# Swapping residues in a minibinder against a RimM PRC barrel protein

The target is a ribosome maturation factor RimM PRC barrel domain-containing protein from Candidatus Cloacimonadota, possibly just one domain of it.

Target sequence: MESSDLIGIGRLGGSDPDGFHRVLVKPRFRAFFEDVTSVFLIFNSHRVFYVTICERKVKDQKILVRFAEDGIEAERRLHKETIVAIDPVDMEEDETLDYLLGYKVIFAEQDLGEVRNYFHNNAQYVLEIEMPDGSELLVPFVDHYVQAVLEDPGVIALENVQDLIDLALTPTK

Starting binder, 67 residues: MVARFSKGGKWTEIVADDKDLRRLKRLIDREDREGVRELLKKLSVNGEVFNFERIYRFFKRILKNFN

Modelled complex:
């Protein structure tokens, strides 16, 4: 696939008997690759897998990874070259919350509104939630307040936020 | 096109010909996210769409200049 917007960071080598593939990572992406958890494998312009790295190691200065998915080596053998690529958004930030935009927010099984935006305040990300009455609730995106993040449908379940809600609804704020 | 997305032991495989890709592009250009979800369900091998945001962003990128 010729996705001009994905960034090729390396090439995928063959697997050993334990299922570890060598990844030939371009030097400028090696630091990034140490922590990446998912990558695109581009086999050609019409065949792309997005896969999960479940184990990694370095042996004899070679970067080796094992994927959670089956069938990658069988697919790799059908193509002249397999490019390892990433979405540039994942590289531009160590963490981004764009995927949460539009998520429904619940607290104590009640609808609390929707995530409309977020920002970083030098310590942590903060969610900007539009409550049903149109007022704004700010909730730090940390384990103390965020009980769960669910996908399909996108829902954030909060905890410990009653005092934040009470403050947001106070007419004198 | 065949695009397979896997995470956490779940996977979605989308099979789309050029007509399907044009339909996806039109929906994406209109930011009709629910329309995209429904079309992706129809194009999905198992009828389900896991990790929708990743798949949506992927198609938005690759179809930017698609005709």
């Amino acid at each position: 696939m010729e996705s001009s917007d994905l960034i090729g960071i390396g090439r995928l080598g063959g697997s050993d008997p334990d299922g570890f593939h060598r990844v030939l990572v371009k030097p400028r992406f090696r630091a990034f690759f140490e922590d990446v958890t998912s990558v695109f494998l581009i086999f050609n312009s019409h065949r792309v897998f997005y896969v999960t790295i479940c184990e990694r190691k370095v042996k004899d200065q070679k970067i080796l990874v094992r994927f959670a998915e089956d069938g990658i080596e069988a697919e790799r053998r059908l193509h002249k070259e397999t490019i390892v690529a990433i979405d540039p958004v994942d590289m531009e930030e160590d963490e981004t919350l764009d995927y949460l935009l539009g998520y429904k927010v619940i607290f104590a099984e009640q609808d609390l509104g929707e995530v409309r935006n977020y920002f970083h305040n030098n310590a942590q990300y903060v969610l900007e939630i539009e409550m049903p009455d149109g007022s704004e609730l700010l909730v730090p995106f940390v384990d103390h307040y965020v009980q769960a993040v669910l996908e399909d449908p996108g829902v954030i379940a909060l905890e410990n936020v009653q005092d934040l809600i009470d403050l947001a609804l106070t007419p004198t704020k | 096109m065949v695009a397979r997305f896997s995470k956490g032991g779940k996977w979605t495989e989308i099979v789309a010909d050029d007509k399907d890709l044009r339909r996806l592009k039109r929906l994406i250009d209109r930011e009709d996210r629910e329309g995209v979800r429904e079309l992706l369900k129809k194009l999905s091998v198992n009828g389900e769409v896991f990790n929708f945001e990743r798949i949506y962003r992927f198609f938005k990128r690759i179809l930017k200049n698609f005709n």

The site centers on an exposed target strand, Arg47 to Tyr50, which pairs with the binder's first strand. The binder's third helix covers a neighboring hydrophobic patch (target Leu6, Phe40 and Val48) and reaches the acidic target residues Asp5, Asp87 and Asp90.

All structures and binding changes here come from a model's predictions, not from measurements. Each variant is built on the best design so far, called the reference, and compared with it. Residues belong to the binder unless assigned to the target.

## Variant 1: Phe5→Asp, Arg57→Lys, Ile62→Glu

Phe5 rests against target Phe40 and Tyr50, Arg57 forms a salt bridge with target Asp87, and Ile62 touches target Met1. The variant scores far below the reference, and the model cannot place it reliably. Putting carboxylates in place of hydrophobic contacts is a likely cause, since charges are costly to remove from water.

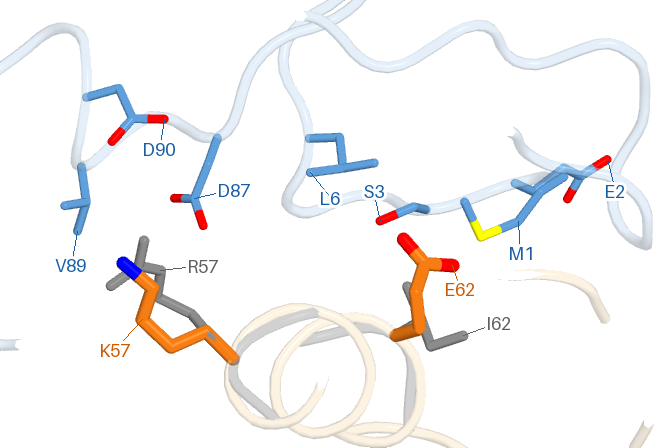
Arg57→Lys and Ile62→Glu overlaid on the reference pose near target Asp87 and Met1, with old side chains gray, new ones orange and target residues blue. Only one of the repeated predictions is pictured each time, with dashes for its possible hydrogen bonds; a bond that most other predictions lack is treated as absent in the text.

## Variant 2: Phe5→Trp, Lys7→Glu, Arg57→Phe

Phe5 meets target Phe40 and Tyr50, Lys7 grazes target Glu69, and Arg57 pairs with target Asp87. The calculation strongly disfavors this set and finds no dependable binding mode. Tryptophan may be too bulky, and phenylalanine cannot supply a salt bridge.

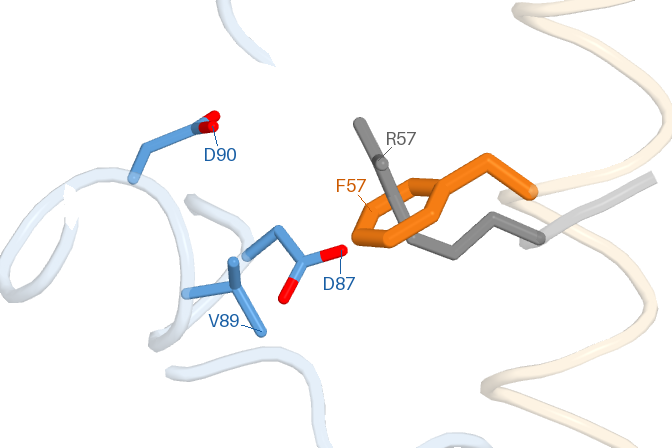
Arg57→Phe beside target Asp87, Val89 and Asp90.

## Variant 3: Arg4→Glu, Ser6→Phe, Phe58→Tyr

Arg4 and Ser6 make backbone hydrogen bonds to the target strand, while Phe58 covers the hydrophobic patch. The result falls far below the reference, with its placement uncertain. Burying tyrosine's hydroxyl could be costly, though either strand swap might also be responsible.

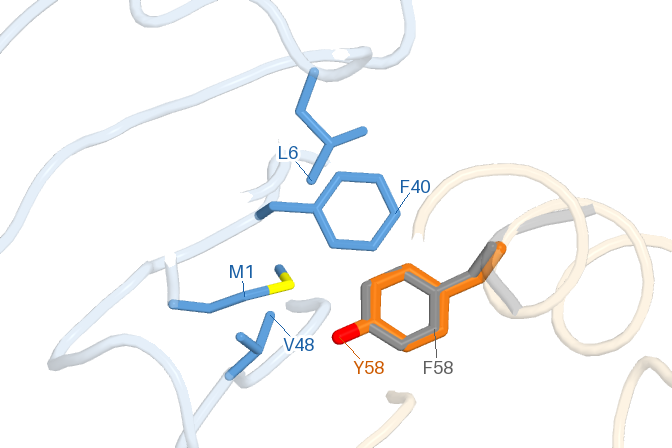
Phe58→Tyr overlaid on the reference pose among target Met1, Leu6, Phe40 and Val48.

## Variant 4: Arg4→Leu, Arg54→Lys, Arg61→Asp

Arg4 lies against target Phe49, close to the like charge of target Arg47. Arg54 hydrogen-bonds to target Tyr50 and pairs with target Asp87 and Asp90. Arg61 also pairs with that Asp87 and touches target Asp5 and Pro88. This variant scores above the reference and replaces it, carrying all three swaps forward.

In a shifted pose, Leu4 keeps the strand contacts without the repulsion, and Lys54 keeps the salt bridges but loses the hydrogen bond. Asp61 hydrogen-bonds to the backbone of target Asp5, Lys64 gains a salt bridge to that residue, and Ser6 gains a hydrogen bond to target Glu69. These gains may outweigh bringing two aspartates close together.

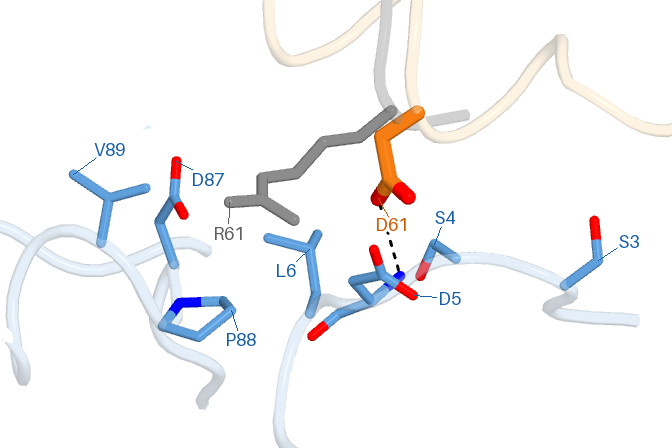
Arg61→Asp with target Ser3, Ser4, Asp5 and Asp87.

## Variant 5: Leu4→Val, Lys7→Ala, Arg57→Ile

In the new reference, Leu4 contacts target Phe49, Lys7 brushes target Thr52, and Arg57 lies along target Asp87 and Val89. The variant is heavily disfavored, and no convincing complex emerges. Isoleucine cannot replace Arg57's salt bridge, which may explain part of the loss.

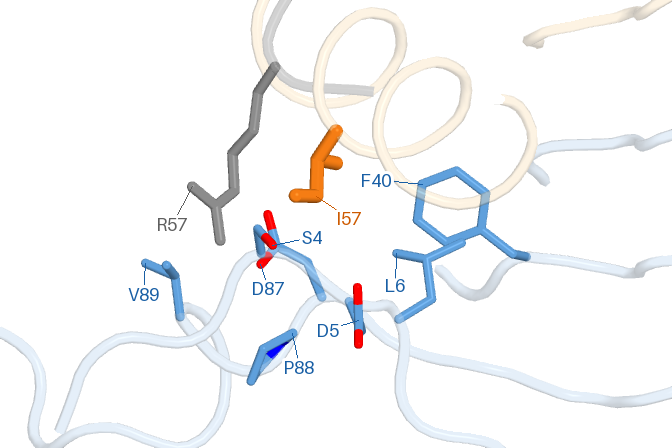
Arg57→Ile near target Asp87, Pro88 and Val89.

## Variant 6: Lys7→Arg, Arg57→Lys, Lys64→His

Lys7 sits at the edge of target Thr52, while Arg57 and Lys64 pair with target Asp87 and Asp5, respectively. The score drops far below the reference, leaving the pose unresolved. Lysine has less reach than arginine and histidine is mostly neutral, so both salt bridges may suffer.

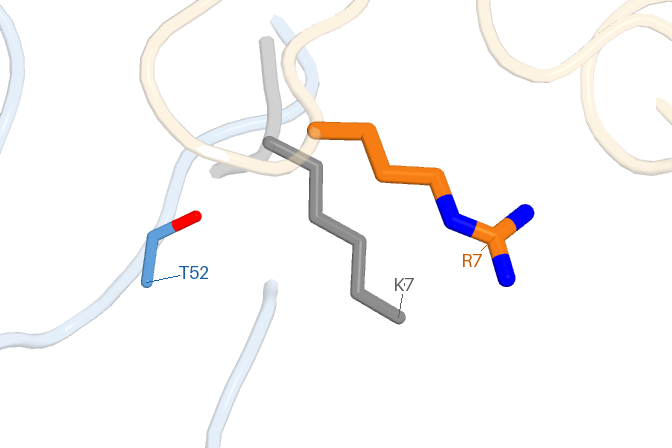
Lys7→Arg overlaid on the reference pose beside target Thr52.

## Variant 7: Val2→Leu, Ala3→Ser, Leu4→Met

Val2 and Leu4 pair with the target backbone and touch target Arg47 and Phe49, respectively, while Ala3 skims target Val48. The calculation strongly disfavors the variant and gives no trustworthy pose. Losing valine, whose branched side chain suits strands, might loosen the pairing.

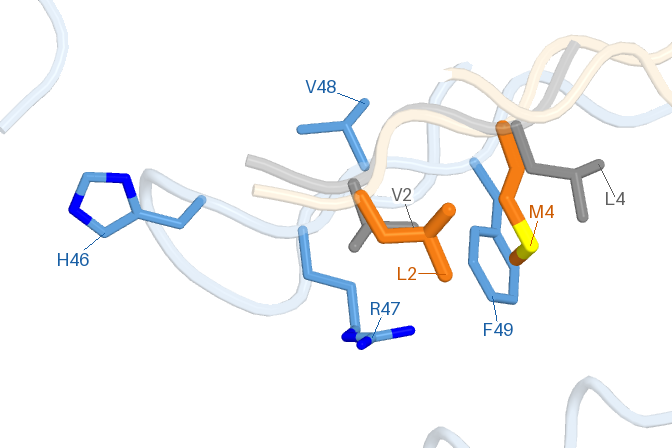
Val2→Leu and Leu4→Met overlaid on the reference pose along target His46 to Phe49.

## Variant 8: Lys7→Phe, Lys54→Ala, Ile62→Phe

Lys7 and Ile62 make only glancing contacts, whereas Lys54 touches target Tyr50 and bridges target Asp87 and Asp90. This design scores far lower and cannot be positioned with confidence. Alanine removes the charge facing those acids, a plausible cost, although the added rings may contribute.

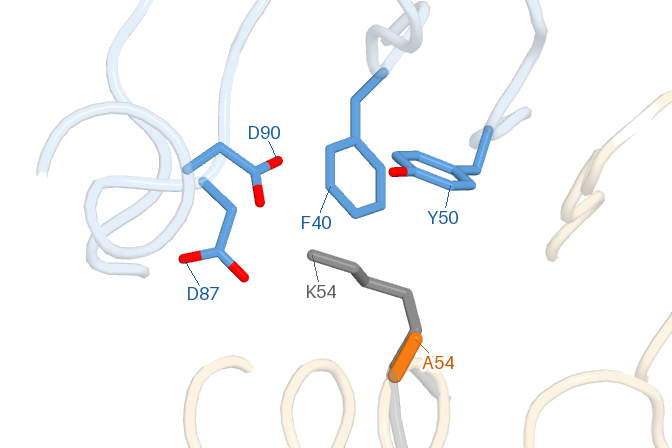
Lys54→Ala overlaid on the reference pose near target Phe40, Tyr50, Asp87 and Asp90.

## Variant 9: Leu4→Arg, Glu48→Pro, Lys54→Val

Leu4 touches target Phe49, the loop residue Glu48 has no steady partner, and Lys54 pairs with target Asp87 and Asp90. The variant lands far below the reference.

The pose shifts, and Arg4 again sits near target Arg47. Val54 still touches target Tyr50, but the salt bridges are gone. Their loss probably matters, and proline may also strain the loop.

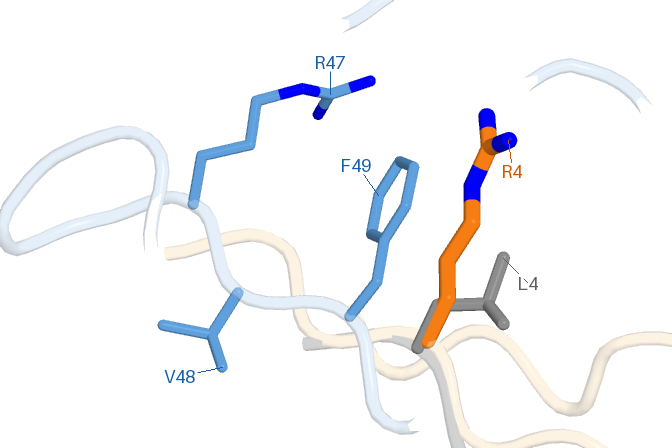
Leu4→Arg beside target Arg47, Val48 and Phe49.

## Variant 10: Leu4→Arg, Asn51→Gly, Lys54→Arg

Leu4 lies against target Phe49, the loop residue Asn51 grazes target Tyr50, and Lys54 meets target Tyr50, Asp87 and Asp90. The calculation favors this variant, which becomes the reference with all three swaps.

Arg54 keeps the salt bridges and regains the hydrogen bond to target Tyr50. Arg4 holds the strand contacts, now without a close approach to target Arg47. Gly51 has no steady contact, and Ser6 loses its hydrogen bond to target Glu69. The branched, charged tip of Arg54 may serve several partners better than lysine does, and glycine may relax the loop.

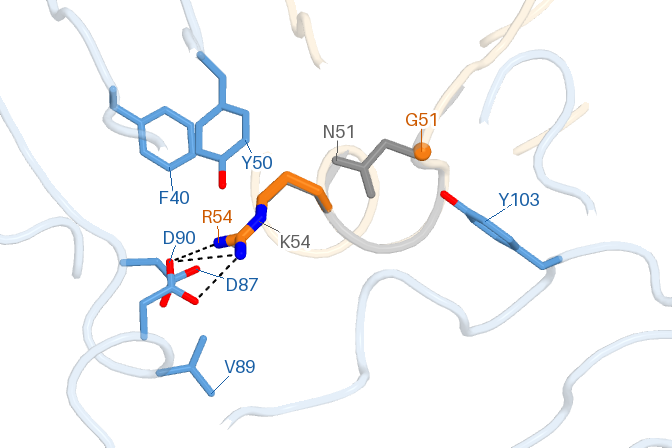
Lys54→Arg and Asn51→Gly near target Tyr50, Asp87 and Asp90, with the earlier binder overlaid on the variant's pose.

## Variant 11: Arg4→Leu, Phe5→Leu, Asp61→Lys

Arg4 contacts target Phe49, Phe5 meets target Phe40 and Tyr50, and Asp61 hydrogen-bonds to target Ser4 and the backbone of target Asp5. The variant scores far below the reference, with no reliable placement. Leu4 is tolerated in variant 4, so suspicion falls on losing the Phe5 ring or the Asp61 hydrogen bonds.

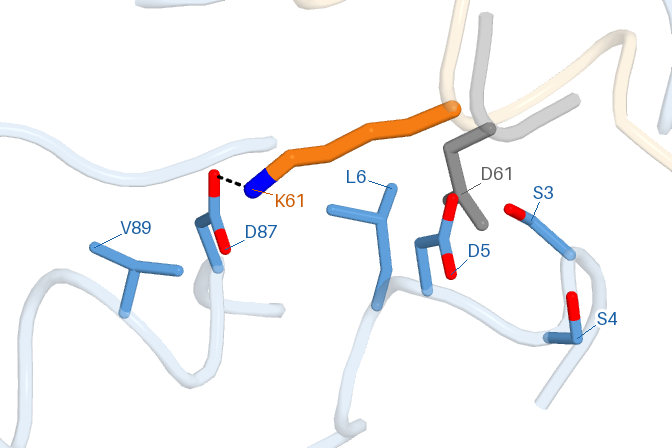
Asp61→Lys near target Ser4, Asp5 and Asp87.

## Variant 12: Met1→Leu, Glu48→Asn, Glu53→Tyr

The binder's Met1 touches target His46, and neither glutamate has a lasting target contact. The combination is strongly disfavored.

Leu1 keeps its contact, and Tyr53 reaches target Asp98 and Tyr99 in a shifted pose that brings Arg4 near target Arg47. That repulsion may contribute, but the contacts do not clearly explain so large a drop.

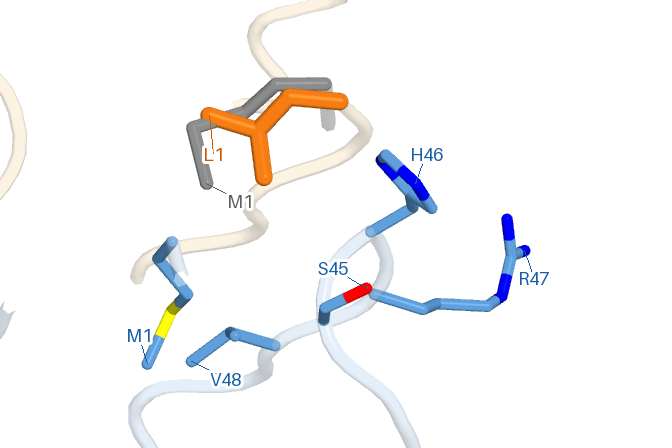
Met1→Leu beside target Ser45, His46 and Arg47.

## Variant 13: Phe50→Ile, Glu53→Asp, Asp61→Arg

Phe50 and Glu53 lack steady target contacts, while Asp61 bonds to target Ser4 and Asp5. This variant scores below the reference.

Ile50 stays off the interface, and Asp53 just reaches target Asp98. Arg61 forms a salt bridge with target Asp87, but the pose shifts: Lys64 loses its bridge to target Asp5, and Arg57 no longer nestles against target Asp87 and Val89. The new charge pair apparently does not repay these losses.

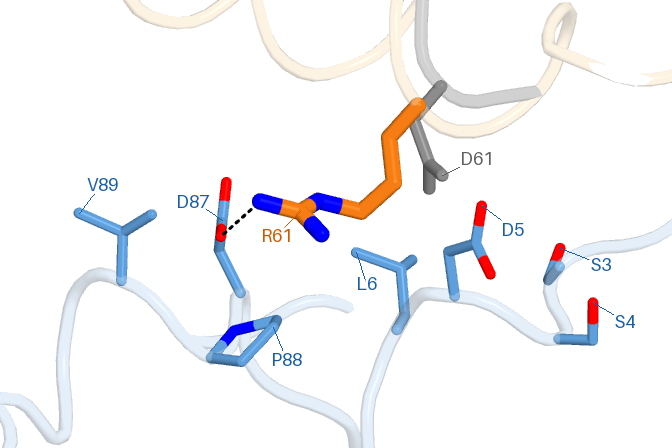
Asp61→Arg with target Ser4, Asp5, Asp87 and Pro88.

## Variant 14: Phe50→Ile, Glu53→Thr, Arg54→Lys

Of these residues, only Arg54 steadily engages the target, at its Tyr50, Asp87 and Asp90. The score falls far below the reference, and the binding mode is uncertain. Lys54 is compatible with variant 4, so the other swaps may share the blame, perhaps by disturbing how the loop leads into the helix.

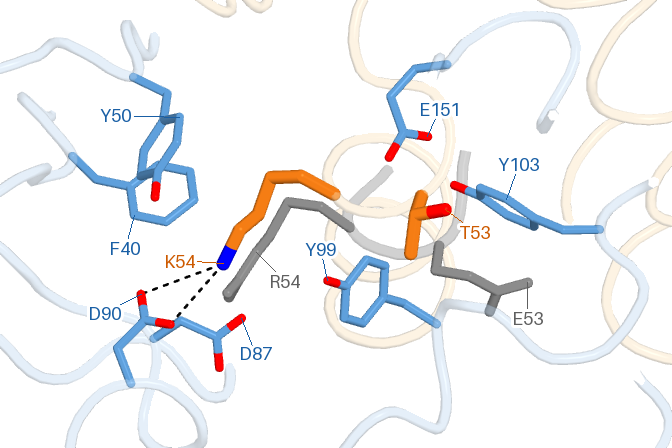
Arg54→Lys and Glu53→Thr near target Tyr50, Asp87, Asp90 and Tyr99.

## Variant 15: Arg4→Tyr, Lys10→Asn, Lys64→Ser

Arg4 rests on target Phe49, and Lys10, in the second strand, has no steady partner. Lys64 bonds to the backbone of target Ser3 and pairs with target Asp5. The calculation heavily disfavors the set and settles on no clear pose. Serine is short and uncharged, so it probably gives up Lys64's hold.

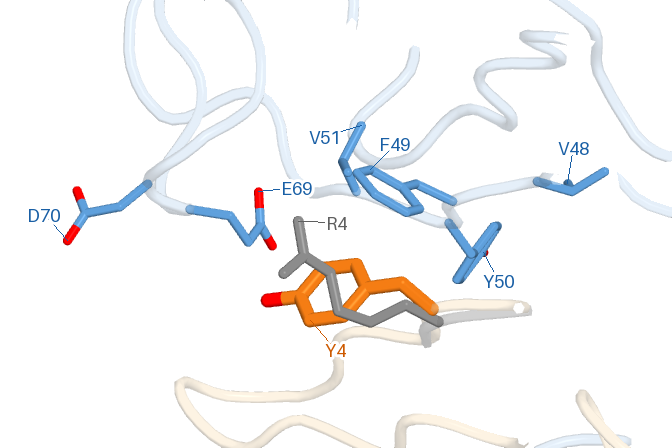
Arg4→Tyr overlaid on the reference pose near target Phe49, Glu69 and Asp70.

## Variant 16: Phe50→Val, Glu53→Asp, Asp61→Arg

Asp61 bonds to target Ser4 and Asp5, while Phe50 and Glu53 have no regular partners. The variant scores far below the reference.

Arg61 again pairs with target Asp87 in a shifted pose. Lys64 loses its salt bridge, and Ile62 leaves target Met1. Only valine in place of isoleucine at position 50 separates this design from variant 13. Neither side chain steadily touches the target, so the steeper drop suggests that bulk here supports the binder's own shape.

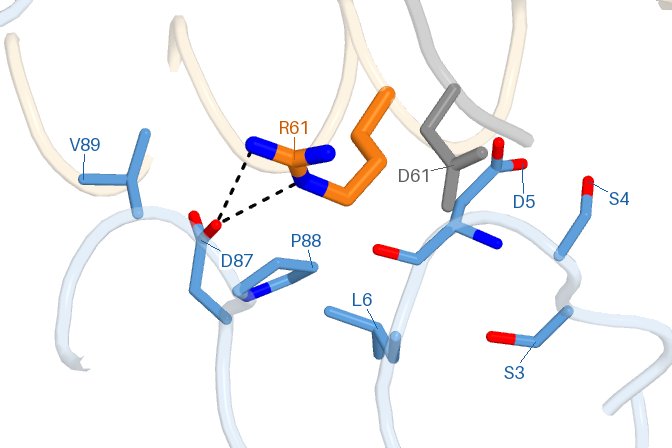
Asp61→Arg among target Asp5, Leu6, Asp87 and Pro88.

## Variant 17: Arg4→Asn, Phe50→Pro, Asp61→Arg

Arg4 pairs with the target strand, Phe50 sits off the interface, and Asp61 holds target Ser4 and Asp5. This set is strongly disfavored, and the model cannot dock it convincingly. Asparagine suits strands poorly, proline restricts the loop, and arginine cannot accept hydrogen bonds as aspartate does, so any of them could contribute.

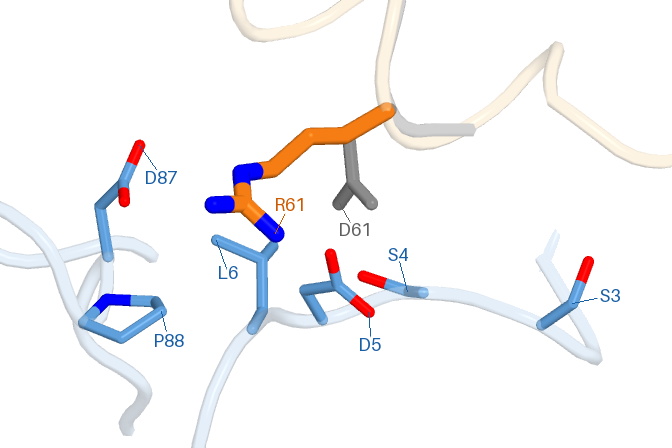
Asp61→Arg overlaid on the reference pose near target Ser4, Asp5 and Asp87.

## Variant 18: Gly51→Asp, Ile62→Tyr, Lys64→Leu

Gly51 has no steady contact, Ile62 touches target Met1, and Lys64 holds target Ser3 and Asp5. The result is far below the reference.

The binder adopts a different pose, with Tyr62 against target Leu150 and neither Asp51 nor Leu64 steadily engaged. Losing the lysine while enlarging residue 62 may dislodge the end of the helix.

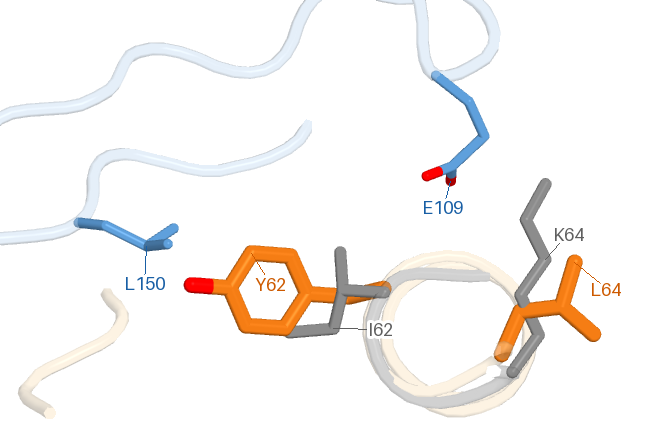
Ile62→Tyr and Lys64→Leu with target Glu109 and Leu150, the earlier binder overlaid on the variant's pose.

## What this target wants from a binder

The best design is variant 10, which scores far above the start and has a confidently predicted interface.

Final sequence: MVARFSKGGKWTEIVADDKDLRRLKRLIDREDREGVRELLKKLSVNGEVFGFERIYRFFKDILKNFN

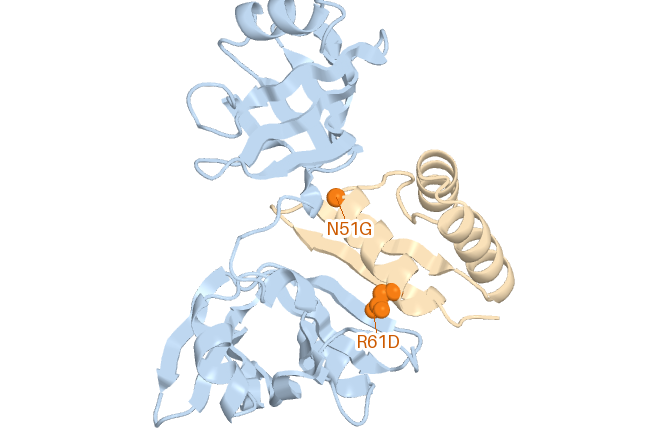
The whole final complex, with the target pale blue, the binder pale orange, and the changes Asn51→Gly and Arg61→Asp as orange spheres.

Because positions 4 and 54 return to arginine, the net gain comes from Asn51→Gly and Arg61→Asp. Neither is tested alone, and the preferences below are likewise inferred from grouped swaps.

The predictions favor a binder strand whose residues 2, 4 and 6 pair with the backbone of target His46, Val48 and Tyr50. Position 4 can be arginine or leucine. Beside the strand, they favor Phe5 against target Phe40 and Tyr50, Phe58 on the hydrophobic patch, and Ile62 near target Met1.

Along the helix, they favor long, positive side chains at 54 and 57, preferably arginine, facing the target's Asp87 and Asp90 region. Farther along, they favor a short hydrogen-bond acceptor, Asp61, together with Lys64 to hold target Ser3 to Asp5. Charge matching alone would miss that aspartate, which sits beside another acid yet bonds to its backbone.

The calculation disfavors sets of swaps that put charged or polar groups on the hydrophobic contacts, remove the positive charge at 54, 57 or 64, or make position 61 positive. It also disfavors every set that shrinks Phe50, suggesting that a residue can matter without touching the target.